Shaping a nanobody against a HEAT repeat protein

A tyrosine on a loop between helices marks this site on a HEAT repeat domain-containing protein from Oscillospiraceae. Around its ring lie a leucine and several charged side chains.

Target sequence: MTEEIIERLEEYLGSEEFEYEAENCMEELDESGEGINAVLPLLRFLERHPMADISMTSAVVRYMEQFYGRGYENILMDSVRRRPTVHTVRMLGRLRNAAIDEGQDGEEFEDVLIDVLSSEAEDEIKDTVRELI

Starting nanobody (VHH): QVQLVESGGGLVQPGRSLRLSCAASGYTISKGVMAWYRQAPGKQRELVASIISPTSIYYADSVKGRFTISRDNGKNTVYLQMNSLKPEDTAVYYCNVRLEGYWGQGTQVTVSS

Folding the sequences together gives this model.
């Protein structure tokens, strides 16, 4: 189910049809009732493709971000600590900004982003973090 | 320039209905996660409902079964149908693009005898 959907994302990655197929995949995932349980597998997918050409408006990103305030934050932070990607650092930057907008402290998210700069992450990912902080 | 404008708030009796609208300009609502938040006096702002697509919708437990979020991509407008309103639904309701920092100015909903 979730694994089959991830296999389809892998199959289409890099094609012009990826974002259209991602829409279909995420709709099927929603209908399956996996809910937040699919967030970790989707993040693992991004971790395997840390600089893939995936839009920040992609259905993949939107699916995960719907769980903001409902457990998404910790799963995302763990993913960035585990393996930074150009997408997940941007997603984490959005969490920091949203927390501040909602009157919360964004420091925990900022700290994870800063740690990427001293990690073994690729220069492109570190450059992305520098744009965010 | 992104602008979100809420409308449809008002004073209603318990058990009645209201329909809120959020007209967006400068942002294509089908490319984001559109949401309704509410904030009652002295309370933190809370997520009420969000929509990615017609099949990917979230509701807070307190409104599930009573509220319906929808969108019209052609009008670039998001709606919140609020049925069976209760006094505890009294709040300023805000339209938002989740995680993008775009907020409307809010519309007051008051449910009172």
């Amino acid at each position: 189910m979730t694994e089959e959907i991830i296999e389809r994302l892998e199959e289409y990655l890099g094609s012009e049809e990826f974002e259209y197929e991602a829409e279909n995949c995420m709709e099927e995932l929603d209908e399956s009732g996996e809910g937040i349980n699919a967030v970790l597998p989707l993040l693992r997918f991004l971790e395997r493709h840390p600089m893939a050409d995936i839009s920040m408006t992609s259905a993949v990103v939107r699916y995960m971000e719907q769980f903001y305030g409902r457990g998404y934050e910790n799963i995302l932070m763990d993913s960035v600590r585990r393996r930074p990607t150009v997408h997940t650092v941007r997603m984490l930057g959005r969490l920091r900004n949203a927390a501040i907008d909602e009157g919360q402290d964004g420091e925990e998210f900022e700290d994870v982003l800063i740690d990427v700069l001293s990690s073994e992450a690729e220069d492109e990912i570190k450059d992305t973090v520098r744009e965010l902080i | 320039q992104v602008q979100l404008v809420e409308s449809g708030g008002g004073l209603v009796q318990p058990g009645r209905s209201l329909r809120l609208s959020c007209a967006a300009s400068g942002y294509t609502i089908s490319k984001g996660v559109m949401a309704w938040y509410r904030q009652a006096p002295g309370k933190q702002r809370e997520l009420v409902a969000s929509i990615i697509s017609p099949t990917s919708i979230y509701y807070a437990d307190s409104v599930k079964g009573r509220f319906t979020i929808s969108r019209d991509n052609g009008k670039n407008t998001v709606y919140l149908q609020m049925n069976s309103l209760k006094p505890e639904d009294t709040a300023v309701y805000y339209c938002n693009v989740r995680l993008e920092g775009y907020w409307g100015q809010g519309t007051q909903v008051t449910v009172s005898s």

Residues are numbered sequentially along each chain, not by an antibody scheme. That tyrosine is the target's Y68, and the binder's CDR3 loop meets it along with E65, R94 and L95. CDR2 faces the target's D30, R62, Q66 and R70.

Every structure and outcome here is computed, and none comes from a binding experiment. Each step mutates the parent, meaning the best design so far, and its mutations carry forward only if they improve on it.

Step 1. The binder's L99, in CDR3, nestles among the target's E65, Y68, R94 and L95. What does L99Q do?

Prediction: The effect is negative, and the variant has no reliable placement on the target. Glutamine probably brings a polar amide into a spot where a ring, a leucine and the carbon stems of charged residues favor hydrocarbon.

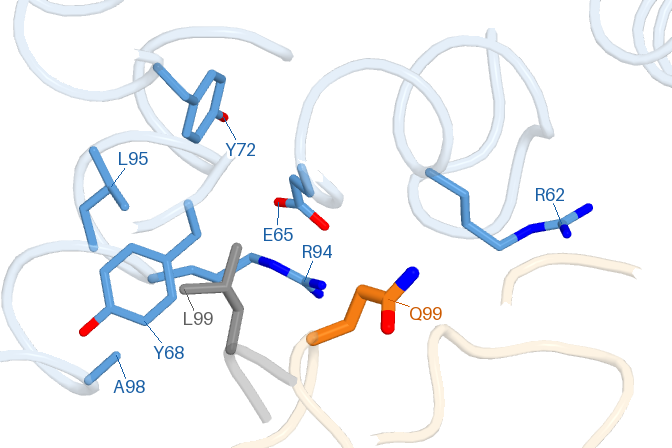
L99Q overlaid on the parent's pose, with the old side chain gray, the new one orange and target residues, including E65, Y68, R94 and L95, blue. Only one of the repeated predictions is pictured each time, with dashes for its possible hydrogen bonds; the text counts only contacts that most of the models share.

Step 2. In CDR3, R98 lies against the target's Y68 and hydrogen bonds to its backbone, while E100 forms a salt bridge with the target's R94. How do R98N and E100L fare together?

Prediction: Their effect is negative, with no trustworthy pose to inspect. Two charges and two shapes change at once, so neither mutation can be singled out.

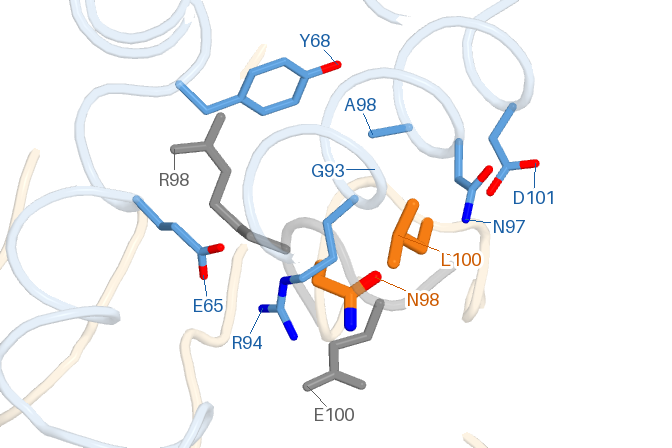
R98N and E100L overlaid on the parent's pose, near target residues E65, Y68 and R94.

Step 3. S56 in CDR2 hydrogen bonds to the target's D30 and Q66. What follows from S56Y?

Prediction: A negative effect follows, and the binder's position becomes uncertain. A large ring may fit poorly where serine's short reach suits the polar partners.

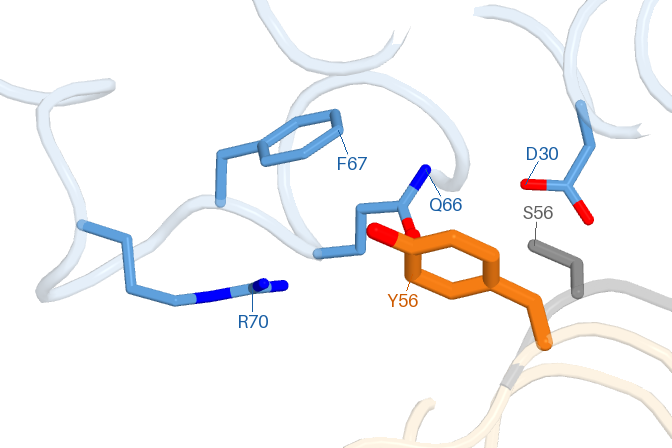
S56Y beside target residues D30, Q66, F67 and R70.

Step 4. S30 in CDR1 grazes the target's R62, and the binder's L99 fills the pocket beside Y68. What happens with S30A and L99P?

Prediction: The result is negative, and no dependable complex emerges. Proline shortens the side chain and constrains the backbone, making L99P the likelier cause, although it is not tested alone.

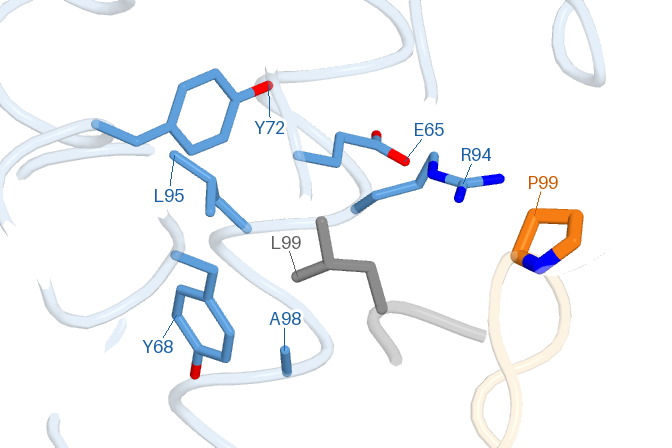
L99P overlaid on the parent's pose, among target residues E65, Y68, R94 and L95.

Step 5. The binder's R98 and E100 engage the target's Y68 and R94, respectively. What about R98P with E100L?

Prediction: This pair has a negative effect and leaves the interface unresolved. Proline could distort CDR3, or the leucine shared with step 2 could be unsuitable.

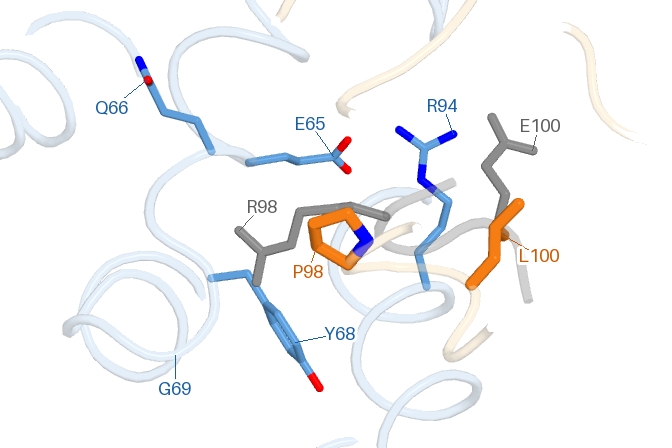
R98P and E100L with target residues E65, Y68 and R94.

Step 6. The binder's S30 only brushes the target's R62. Does S30P make a difference?

Prediction: The effect is about neutral, so the parent stays. P30 makes no consistent contact, suggesting a peripheral position. The binder's S56 also loses its hydrogen bond to the target's D30, at no evident cost.

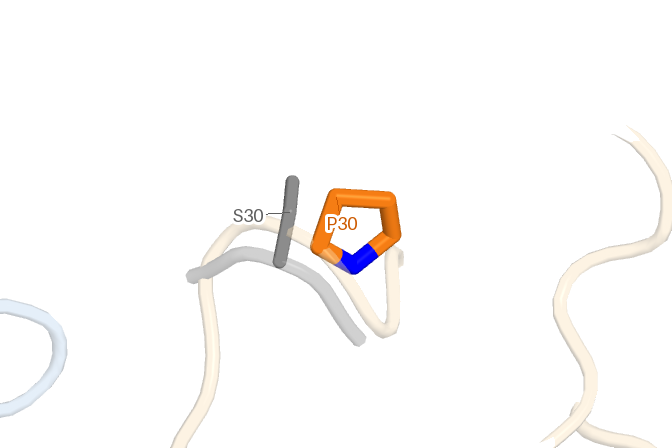
S30P with the parent overlaid on the new pose and no target residue near enough to draw.

Step 7. The binder's L99 touches the target's E65, Y68, R94 and L95. How does L99N, a swap to a similarly branched side chain, compare?

Prediction: It comes out negative, without a convincing pose. Both amides have now fared worse as single mutations, which suggests that this pocket prefers a nonpolar occupant.

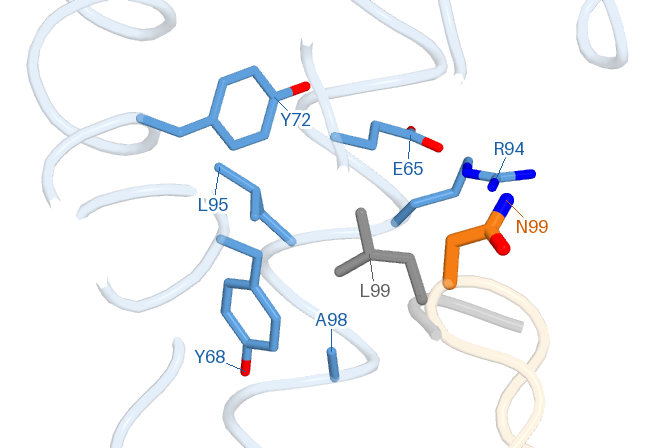
L99N overlaid on the parent's pose, among target residues E65, Y68, R94 and L95.

Step 8. Y58 in CDR2 rests against the target's R70. What is the effect of Y58K?

Prediction: It is negative, and the new contacts cannot be assigned. An aromatic ring offers arginine a flat surface, whereas lysine removes that surface and may repel it.

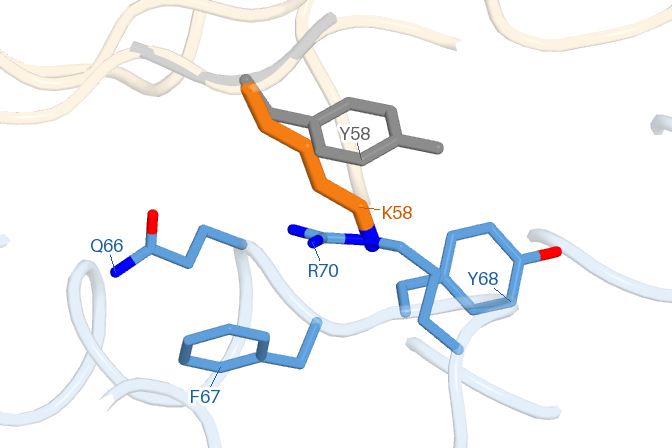
Y58K overlaid on the parent's pose, near target residues Q66, Y68 and R70.

Step 9. The binder's Y58 meets the target's R70, and its R98 meets Y68. What do Y58F and R98D do together?

Prediction: The combined effect is negative, with the binding geometry left in doubt. Aspartate may sit unfavorably near the target's acidic E65, but the loss of the tyrosine hydroxyl could also matter.

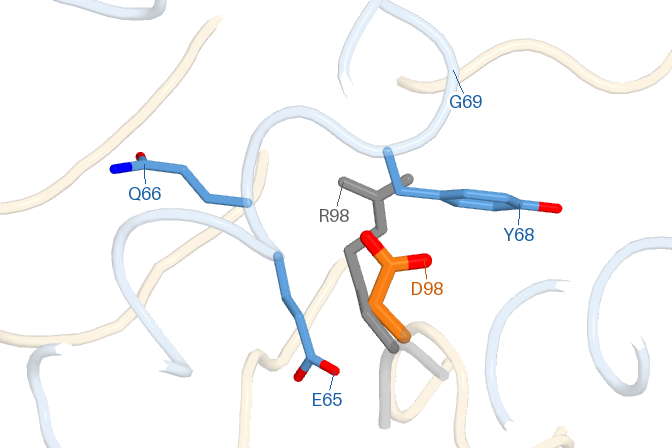
R98D with target residues E65, Q66 and Y68.

Step 10. G32 in CDR1 has only glancing contact with the target's R62, while the binder's L99 sits beside Y68. How does G32Y with L99N turn out?

Prediction: The effect is negative, and no clear placement results. L99N is already unfavorable alone, so this says little about tyrosine at position 32.

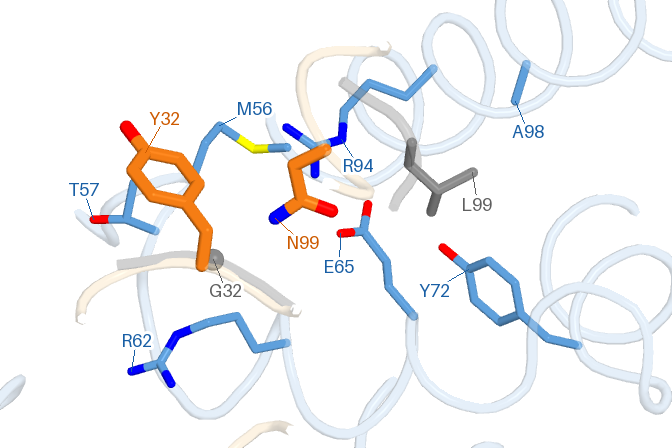
G32Y and L99N overlaid on the parent's pose, with target residues R62, E65 and R94.

Step 11. I52 in CDR2 leans on the target's R62 and Q66, and L99 in CDR3 occupies the pocket by Y68. What comes of I52K and L99S?

Prediction: The outcome is negative, with no credible pose. Serine probably underfills the pocket, and lysine brings positive charge toward R62, but their contributions cannot be separated.

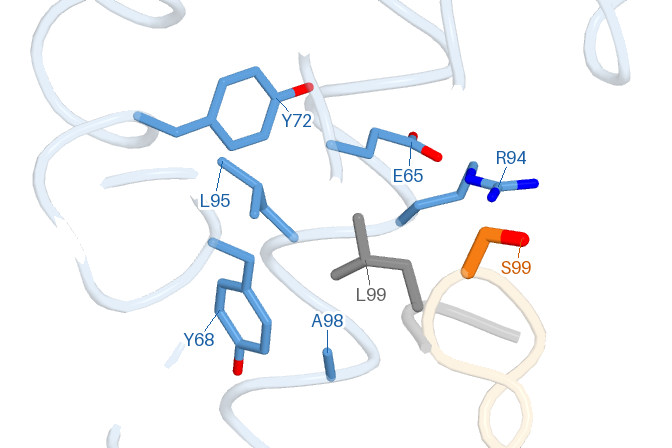
L99S overlaid on the parent's pose, among target residues E65, Y68, R94 and L95.

Step 12. The binder's I52 contacts the target's R62 and Q66, and its S56 bonds to D30 and Q66. What if I52W and S56F make both positions aromatic?

Prediction: The change has a negative effect, and the complex is poorly defined. Phenylalanine cannot make serine's hydrogen bonds and resembles the tyrosine of step 3, so it may account for the result. Tryptophan's own effect is unknown.

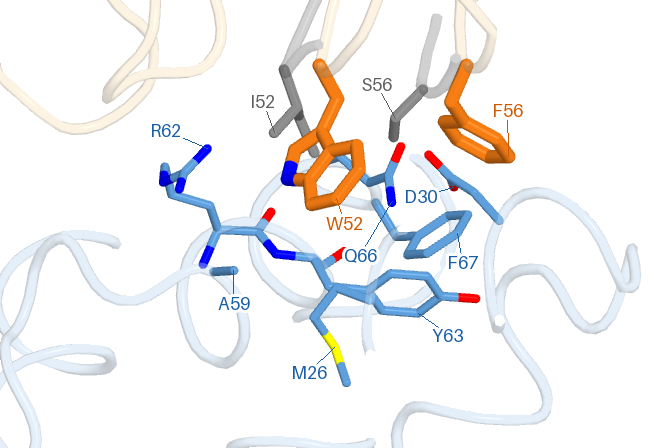
I52W and S56F with target residues D30, R62, Y63 and Q66.

Step 13. The binder's R98 touches the target's Y68 and bonds to its backbone, and E100 pairs with the target's R94. What do R98I and E100G bring?

Prediction: The effect is strongly positive, and both mutations enter the parent. I98 lies against Y68, G100 hardly reaches R94, and the binder's L99 gains a backbone hydrogen bond to R94.

The original salt bridge and arginine hydrogen bond are therefore dispensable in this combination. Isoleucine may give the ring a compact nonpolar partner, while glycine may let the loop settle closer to R94. Neither is tested alone, so the credit belongs to the pair.

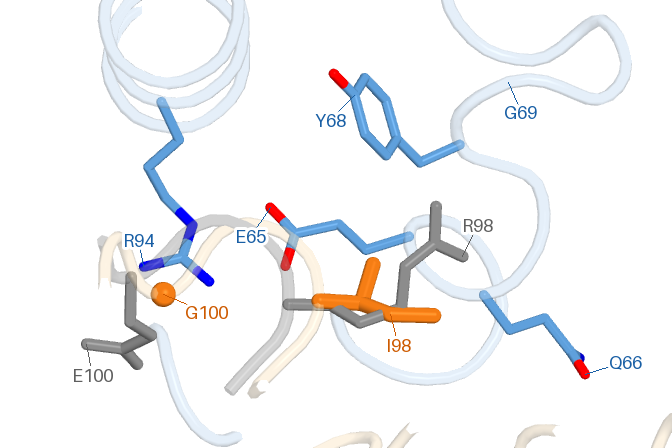
R98I and E100G with target residues E65, Y68 and R94.

Step 14. In the new parent, S56 presses against the target's D30 and hydrogen bonds to it, while I98 contacts the target's Y68. How do S56M and I98Y fare?

Prediction: Their effect is strongly negative, and the binder can no longer be placed with confidence. Methionine lacks serine's hydroxyl, and tyrosine may crowd Y68. Either or both could be responsible.

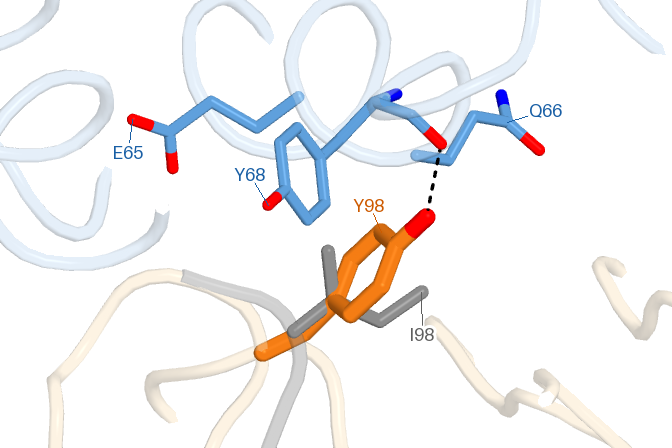
I98Y beside target residues E65, Q66 and Y68.

Step 15. The parent's I52 now rests on the target's Q66. What does I52Y change?

Prediction: The effect is positive, and I52Y carries forward. Y52 spreads across the target's D30, R62, Y63 and Q66, and the binder's S53 and T55 gain hydrogen bonds to D30. Some packing is lost, between the binder's V33 and R62 and between its S56 and D30.

The ring probably covers this helical surface more fully than isoleucine does and helps position the CDR2 hydroxyls around the aspartate. Step 12 was thus no evidence against every aromatic residue at position 52.

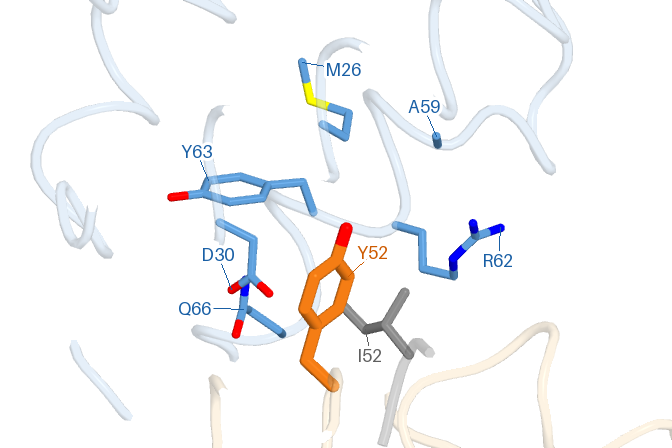
I52Y among target residues D30, R62, Y63 and Q66.

Step 16. V33 in CDR1 sits against the target's Q66. What happens with V33P?

Prediction: The effect is negative, so valine stays. P33 still touches Q66, and the binder's K31 gains a backbone hydrogen bond to the target's R62. However, the binder's Y52 loses contact with R62, and its L99 loses the backbone bond to R94. Proline may shift the binder enough to disturb both of the other loops.

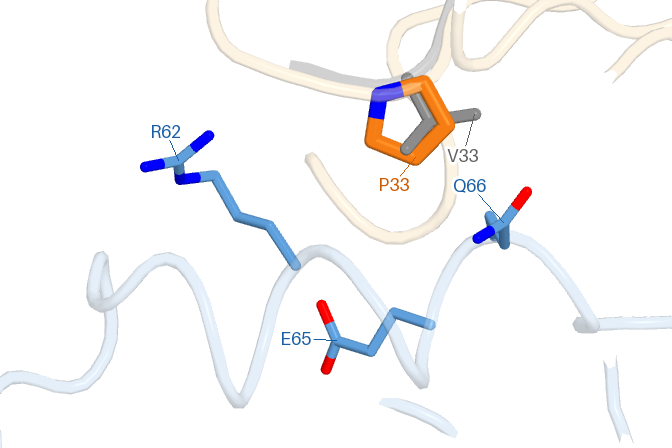
V33P with target residues R62, E65 and Q66.

Step 17. T55 and S56 in CDR2 both hydrogen bond to the target's D30. What results from T55R with S56N?

Prediction: The net effect is negative, and neither mutation is kept. R55 forms a salt bridge with D30 and touches the target's E31, while N56 hydrogen bonds to D30 and Q66. These contacts look favorable and do not explain the outcome.

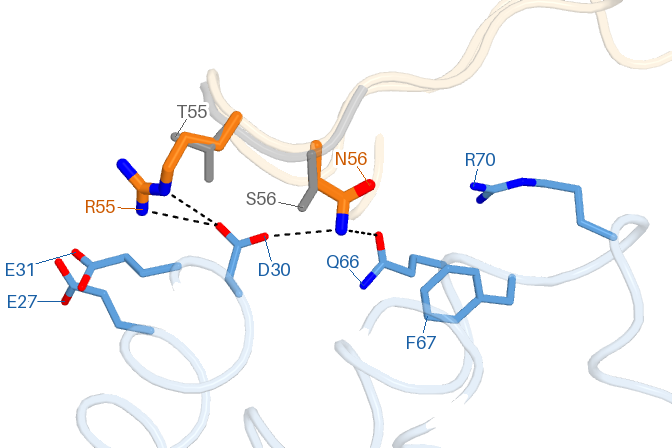
T55R and S56N with target residues D30, E31 and Q66.

The best design overall carries I52Y, R98I and E100G. It is predicted to be far better than the start, and its interface is modelled with confidence.

Final sequence: QVQLVESGGGLVQPGRSLRLSCAASGYTISKGVMAWYRQAPGKQRELVASIYSPTSIYYADSVKGRFTISRDNGKNTVYLQMNSLKPEDTAVYYCNVILGGYWGQGTQVTVSS

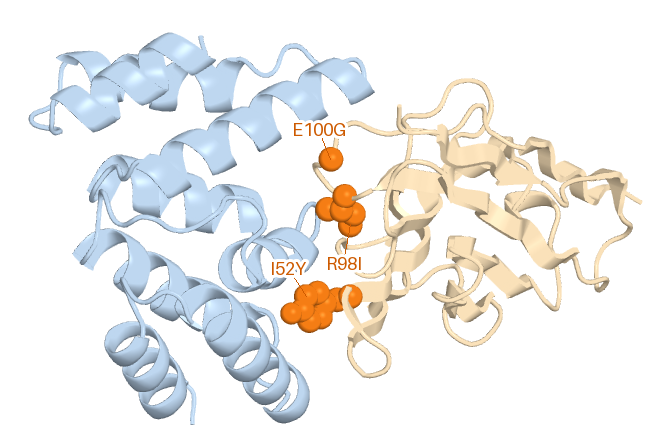
The whole final complex, with the target pale blue, the binder pale orange and the side chains that differ from the start as orange spheres.

The predictions favor a binder that holds two neighboring patches of this target. Around the target's Y68, they favor a nonpolar CDR3: leucine at 99 in the pocket lined by E65, Y68, R94 and L95, with its backbone bonded to R94, and isoleucine at 98 paired with glycine at 100. Around the target's D30 and Q66, they favor tyrosine at binder position 52 and small hydroxyl side chains at 53, 55 and 56 that can hydrogen bond to D30. The binder's V33 against Q66 and its aromatic Y58 against R70 complete the interface.

Single mutations argue against polar amides at 99, tyrosine at 56, lysine at 58 and proline at 33. Paired mutations give less certain warnings against other large residues at 56, arginine at 55, proline or serine at 99, leucine at 100, and asparagine, proline, aspartate or tyrosine at 98. Overall, the predictions favor close packing and well-placed hydrogen bonds, and a salt bridge alone is no assurance of a better design.